Nanobody variants against SpoVG

The target is the SpoVG protein from Brucesealvirus.

Target sequence: MNITSVRVGIIPNPKNSIVGMATIEIDKCLVLSSMKIVEGKNGLFVSMPSMKGKDKEGKDGYRDVFYFMDKSKIDKLNEVIIAEYIKKSGESMEPVSDGDIPF

Starting nanobody binder, numbered sequentially: EVQLVESGGGVVQPGRSLRLSCAASGFIFRTYYMHWVRQAPGKGLEWIGNISVFGKTNYNPSLKSLVTISRDDSTNTLYLQMNSLRAEDTAIYYCARTNSMSGSRSSDPYWGKGTLVTVSS

Backbone model:
């Protein structure tokens, strides 16, 4: 299983912990979309899209629409998406010139 | 396969400065927040601070004026600069990579082996 494309959308002034959205292409044949890039207090991570229902333990809550069963795949997914997020954030977060800063 | 190796510890006189390094391998370093934590003899863990993927630092307020955290993503190295060292800064210093929650699981941080700093006349 190879991630063959990554696209990231930046949320420029986020009002909550969701700072971006991600779409990936796997093996040039499958597109997974609506993943969220979340800023936790200890780092960034990728959240799968979810919907109301029973959780994995059968309790009321949210259930992922899809998930990866292999931890190494989850870690790789996070790293690839977050690397693209960092790259894209640098392109869109241009510094304000000294002449524009009021104080 | 994740490895964090601290270095730069040793015996240093009070009032001096010291720079610690943490060499990282086995993961994509630039995608993780990194932390420094210390443990003085007979005490619990004390969080020193962290650095984000964009280089923004956050510090324990009690240490803010004494420490600087930096990272070099090209060499996969985390740094801790400590100034005006005091005897109470004697501790084992650890770097740590926190695992963000991924999917539905959280996991413990990965810790380095630590480097001993002894501040003594």
């Amino acid at each position: 299983m190879n991630i063959t494309s990554v696209r990231v959308g930046i949320i420029p002034n986020p009002k909550n912990s969701i700072v971006g959205m991600a779409t990936i292409e796997i093996d040039k044949c499958l597109v997974l979309s609506s993943m969220k890039i979340v800023e936790g207090k200890n780092g960034l991570f990728v959240s799968m899209p979810s919907m109301k229902g029973k959780d994995k333990e059968g309790k009321d809550g949210y259930r992922d629409v899809f998930y990866f069963m292999d931890k190494s795949k989850i870690d790789k997914l996070n790293e690839v998406i977050i690397a693209e997020y960092i790259k894209k954030s640098g392109e869109s977060m241009e510094p304000v010139s000294d002449g524009d800063i009021p104080f | 396969e994740v490895q964090l190796v601290e270095s730069g510890g040793g015996v240093v006189q009070p009032g001096r400065s010291l720079r610690l390094s943490c060499a990282a391998s086995g993961f994509i370093f630039r995608t993780y927040y990194m932390h420094w934590v210390r443990q003085a003899p007979g005490k619990g863990l004390e969080w020193i601070g962290n650095i984000s993927v964009f280089g923004k630092t956050n510090y324990n307020p009690s240490l803010k004026s004494l420490v600087t955290i930096s990272r070099d993503d090209s060499t996969n190295t985390l740094y801790l600069q400590m100034n005006s060292l005091r005897a109470e800064d004697t501790a084992i210093y650890y770097c740590a990579r926190t695992n963000s929650m991924s999917g539905s699981r959280s996991s413990d941080p990965y810790w380095g082996k630590g480097t001993l700093v002894t501040v003594s006349s």

All structures and binding effects described here are computed rather than measured.

1. Q: The binder's F27 grazes target E79, and its H35 rests on target N42. Do F27→R and H35→I render the binder less effective at binding?

A: Yes, it is predicted to be less effective than the start, which remains the running best. The variant has no reliable modelled pose, so contacts cannot explain the loss or assign it to either mutation.

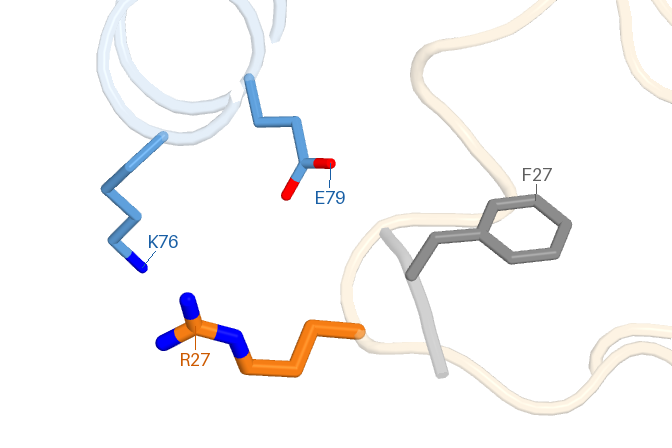
F27→R overlaid on the earlier pose near target K76 and E79, with the old side chain gray, the new one orange and target residues blue. These views use one predicted model apiece and draw its polar contacts as dashes; a bond that most other predictions lack is treated as absent in the text.

2. Q: T31, in CDR1, lies against the target's helical residues E79, I82 and A83, while S102, in CDR3, brushes target V46. Evaluate T31→R with S102→N: better binder, worse binder, or equivalent?

A: A worse binder, by prediction. The new contacts are uncertain. A long arginine may crowd the helix, but S102→N could also contribute.

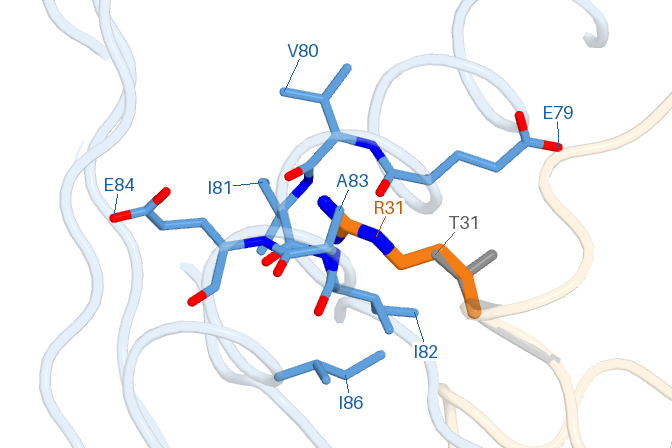
T31→R overlaid on the earlier pose near target E79, I82, A83 and I86.

3. Q: F54, in CDR2, contacts target Y85, I86 and S89. S100, in CDR3, hydrogen-bonds to the target's L44 backbone and touches its F45. Do F54→N and S100→I disrupt association?

A: Yes, predicted association is weakened. No dependable pose emerges. Replacing an aromatic ring with a polar amide may cost hydrophobic packing, though neither mutation is tested alone.

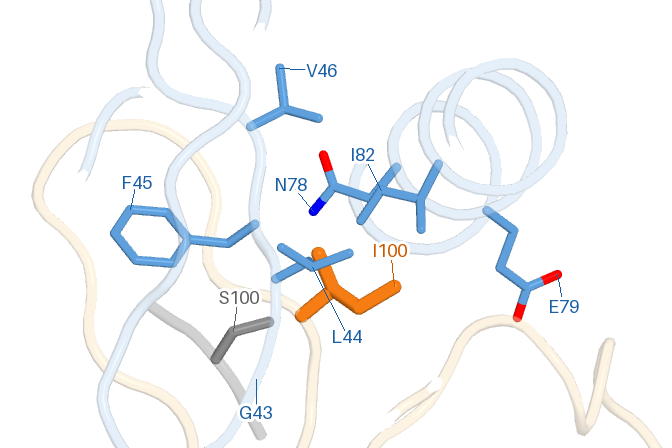
S100→I with target G43, L44, F45 and V46.

4. Q: The binder's T31 sits against target E79, I82 and A83. After T31→Y alone, does the binder bind more or less avidly?

A: Less avidly, the prediction suggests. The variant cannot be placed with confidence, but tyrosine's ring is plausibly too large for the space threonine occupies.

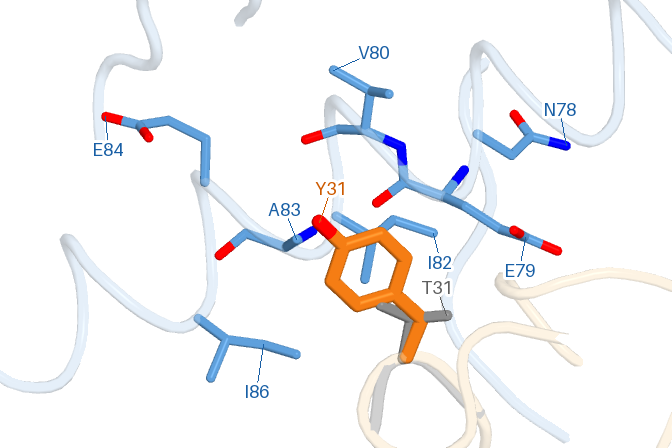
T31→Y overlaid on the earlier pose near target E79, I82, A83 and I86.

5. Q: M101, in CDR3, lightly touches target F45. Does binding survive M101→I intact?

A: Yes, predicted binding is about the same. Isoleucine skims target F45, I74 and N78, probably too lightly to add anything. The running best keeps methionine.

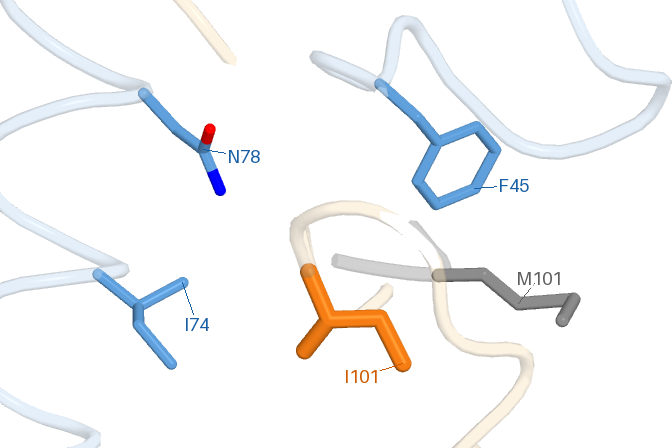
M101→I with target F45, I74 and N78.

6. Q: S104, in CDR3, has no consistent contact with the target. Is binding diminished in the S104→T variant?

A: No, modelled binding is essentially unchanged. Threonine finds no lasting partner either, so its extra methyl group likely has nothing to pack against. The mutation is not kept.

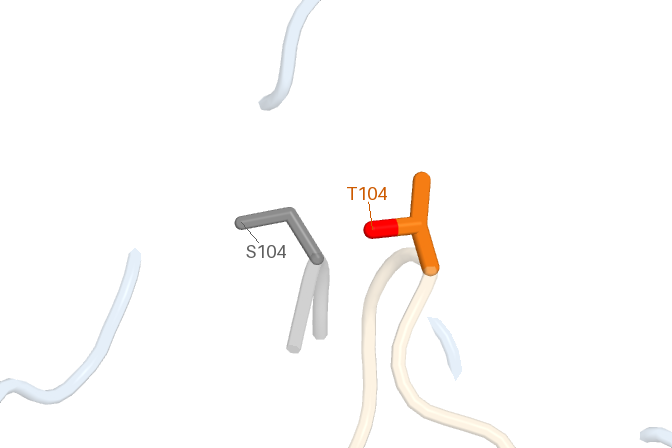
S104→T, with the old binder overlaid on the new pose and no target residue near enough to draw.

7. Q: The binder's T31 meets the target helix at E79, I82 and A83. Does T31→W render the binder less effective?

A: Yes, less effective in the prediction. There is no trustworthy pose, but together with arginine and tyrosine, tryptophan suggests that this position has little room for bulk.

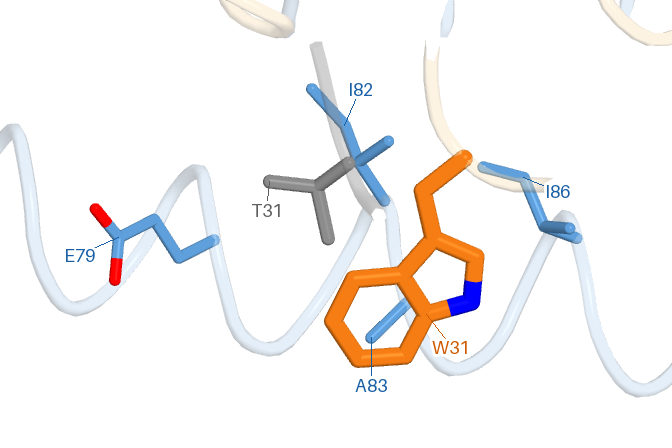
T31→W with target E79, I82, A83 and I86.

8. Q: The binder's S100 hydrogen-bonds to the backbone of target L44 and leans on target F45. Evaluate S100→P: better binder, worse binder, or equivalent?

A: A better binder, as computed, and the new running best. Proline gives up the hydrogen bond but packs along target N42, G43, L44 and F45. Its ring restricts the backbone and may hold CDR3 in a shape that fits this stretch.

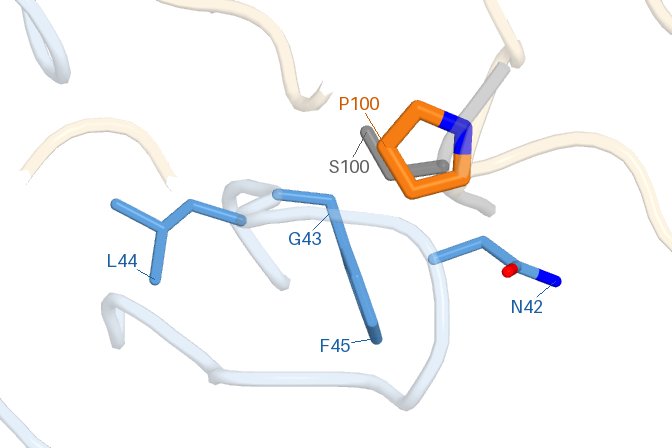
S100→P with target N42, G43, L44 and F45.

9. Q: Y32, in CDR1, hydrogen-bonds to target E79 and packs against it. N50, in CDR2, just reaches target K41 and N42. Do Y32→P and N50→V disrupt association?

A: Yes, predicted association is far weaker, and the pair is dropped. The pose is unresolved. Proline cannot supply tyrosine's hydrogen bond and may distort CDR1, but valine's share of the loss is unknown.

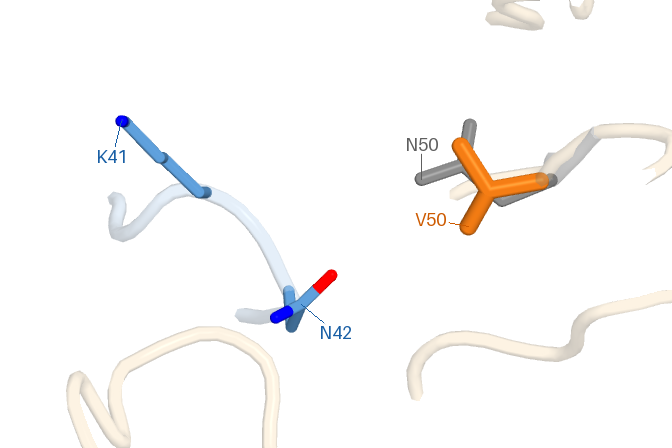
N50→V overlaid on the earlier pose near target K41 and N42.

10. Q: In CDR3, M101 now rests on target I74, while P109 has no regular target partner. After M101→G and P109→D, does the binder bind more or less avidly?

A: Far more avidly, by prediction, and both join the running best. The pose shifts, with G101 grazing target G40, K41 and F45 and D109 making no stable contact. Binder R97 gains a salt bridge to target D75, and binder P100 forms backbone-to-backbone hydrogen bonds with target K41 and N42. Binder T98 loses its hydrogen bond and packing with N42. Glycine's flexibility may let the loop resettle, but neither mutation can be credited alone.

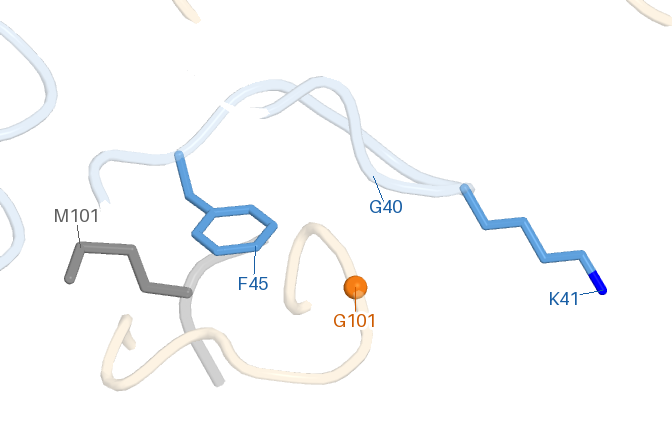
M101→G near target G40, K41 and F45, with the old binder overlaid on the new pose.

11. Q: T98, in CDR3, now only brushes the target's loop residue N42. Does binding survive T98→L intact?

A: Yes, and predicted binding improves, so L98 enters the running best. Leucine packs against N42, binder N99 hydrogen-bonds to that residue through its backbone, and binder Y33 gains contact with target L44. The longer side chain probably fills space left by the shift.

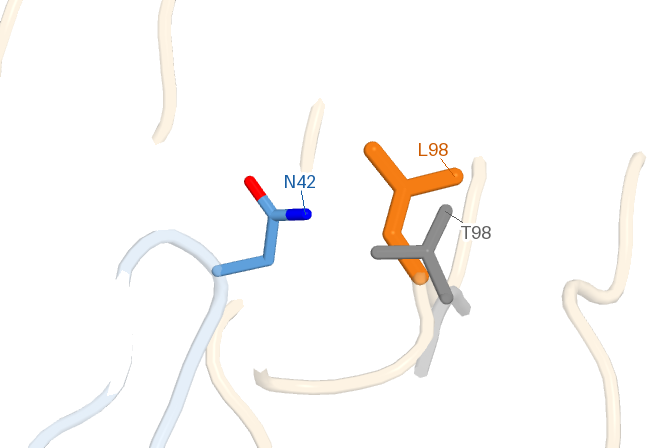
T98→L with target N42.

12. Q: R97, in CDR3, forms a salt bridge with target D75. Is binding diminished in the R97→L variant?

A: Yes, computed binding is diminished, and arginine stays. Leucine makes no sustained target contact. This acidic part of the helix likely favors a long, positively charged partner.

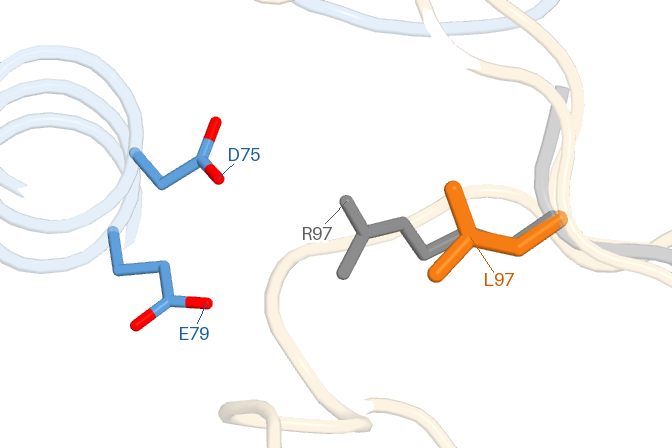
R97→L with target D75 and E79.

13. Q: The binder's Y32 both packs against and hydrogen-bonds to target E79. Does Y32→Q render the binder less effective?

A: Yes, it is expected to be less effective, and tyrosine stays. Glutamine scarcely reaches E79, and the bridge from binder R97 to target D75 disappears. The ring may both position its own hydroxyl and support that salt bridge.

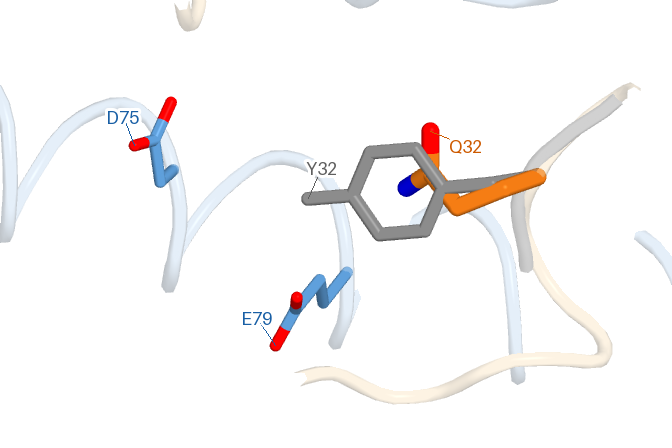
Y32→Q with target D75 and E79.

14. Q: V53, in CDR2, contacts target L44 and I86. R105, in CDR3, forms a salt bridge with target D64 and lies against target Y67 and I74. Evaluate V53→L with R105→Y: better, worse, or equivalent?

A: A worse binder, as modelled, so neither is kept. L53 retains valine's partners, whereas Y105 has no steady ones. Binder P100 loses its backbone bonds, and binder S104 its packing on target F45. New backbone hydrogen bonds, from binder I28 to target E79 and binder S102 to target N42, apparently cannot compensate. Losing arginine is a plausible cause, though it is not isolated.

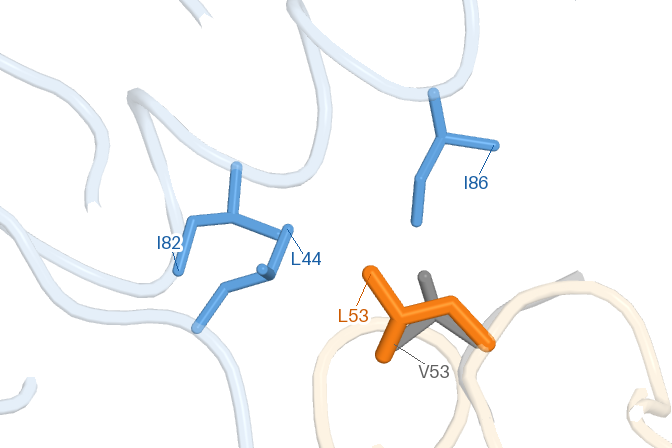
V53→L with target L44, I82 and I86.

15. Q: D108, in CDR3, makes glancing contact with target K71. Does D108→E disrupt association?

A: No, predicted association is about the same, and the running best stands. Glutamate keeps the charge but has no persistent contact, suggesting a peripheral position.

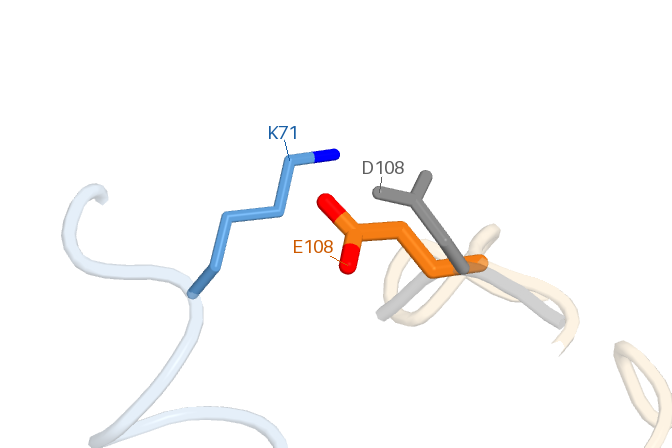
D108→E with target K71.

16. Q: The binder's T31 touches target E79, I82 and A83, and its R105 engages target D64, Y67 and I74. After T31→V and R105→Y, does it bind more or less avidly?

A: Less avidly, according to the prediction. Valine, similar in size to threonine, keeps its contacts and adds target I86. Y105 disengages, and the binder loses its R97 salt bridge and P100 backbone bonds. R105→Y is the suspect shared with round 14, although valine may contribute.

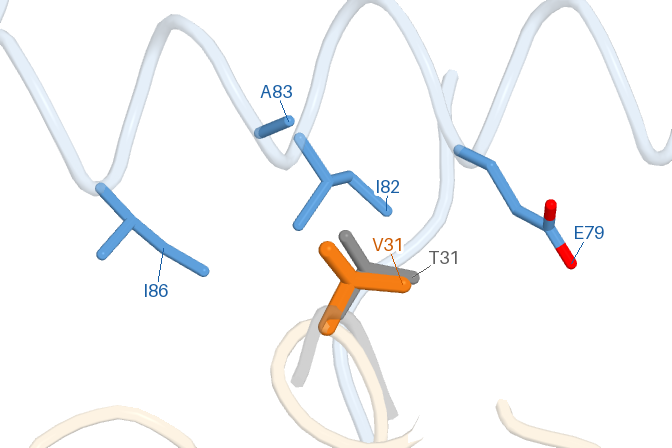
T31→V with target E79, I82, A83 and I86.

The best design overall comes from round 11. It carries T98→L, S100→P, M101→G and P109→D, has a confidently modelled interface, and is predicted to bind far better than the start.

Final sequence: EVQLVESGGGVVQPGRSLRLSCAASGFIFRTYYMHWVRQAPGKGLEWIGNISVFGKTNYNPSLKSLVTISRDDSTNTLYLQMNSLRAEDTAIYYCARLNPGSGSRSSDDYWGKGTLVTVSS

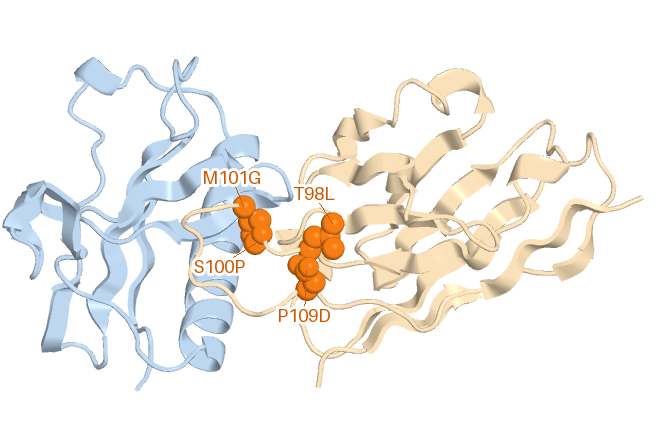
The final complex, with the target pale blue, the binder pale orange and side chains that differ from the start as orange spheres.

Against target residues K41 to F45, the predictions favor a closely fitting CDR3, with leucine at 98 and proline at 100 for packing, and G101 together with D109. The target's acidic residues favor charged or hydrogen-bonding binder partners: R97 for D75, R105 for D64, Y32 for E79 and Y33 for E39. Around target I86, the binder's V53 and F54 supply hydrophobic packing. Of these supporting residues, only R97 and Y32 are tested singly.

The predictions argue against bulk at binder position 31, replacing Y32 or R97 and, less certainly, removing R105. Conservative swaps at binder positions 101, 104 and 108 bring no predicted gain.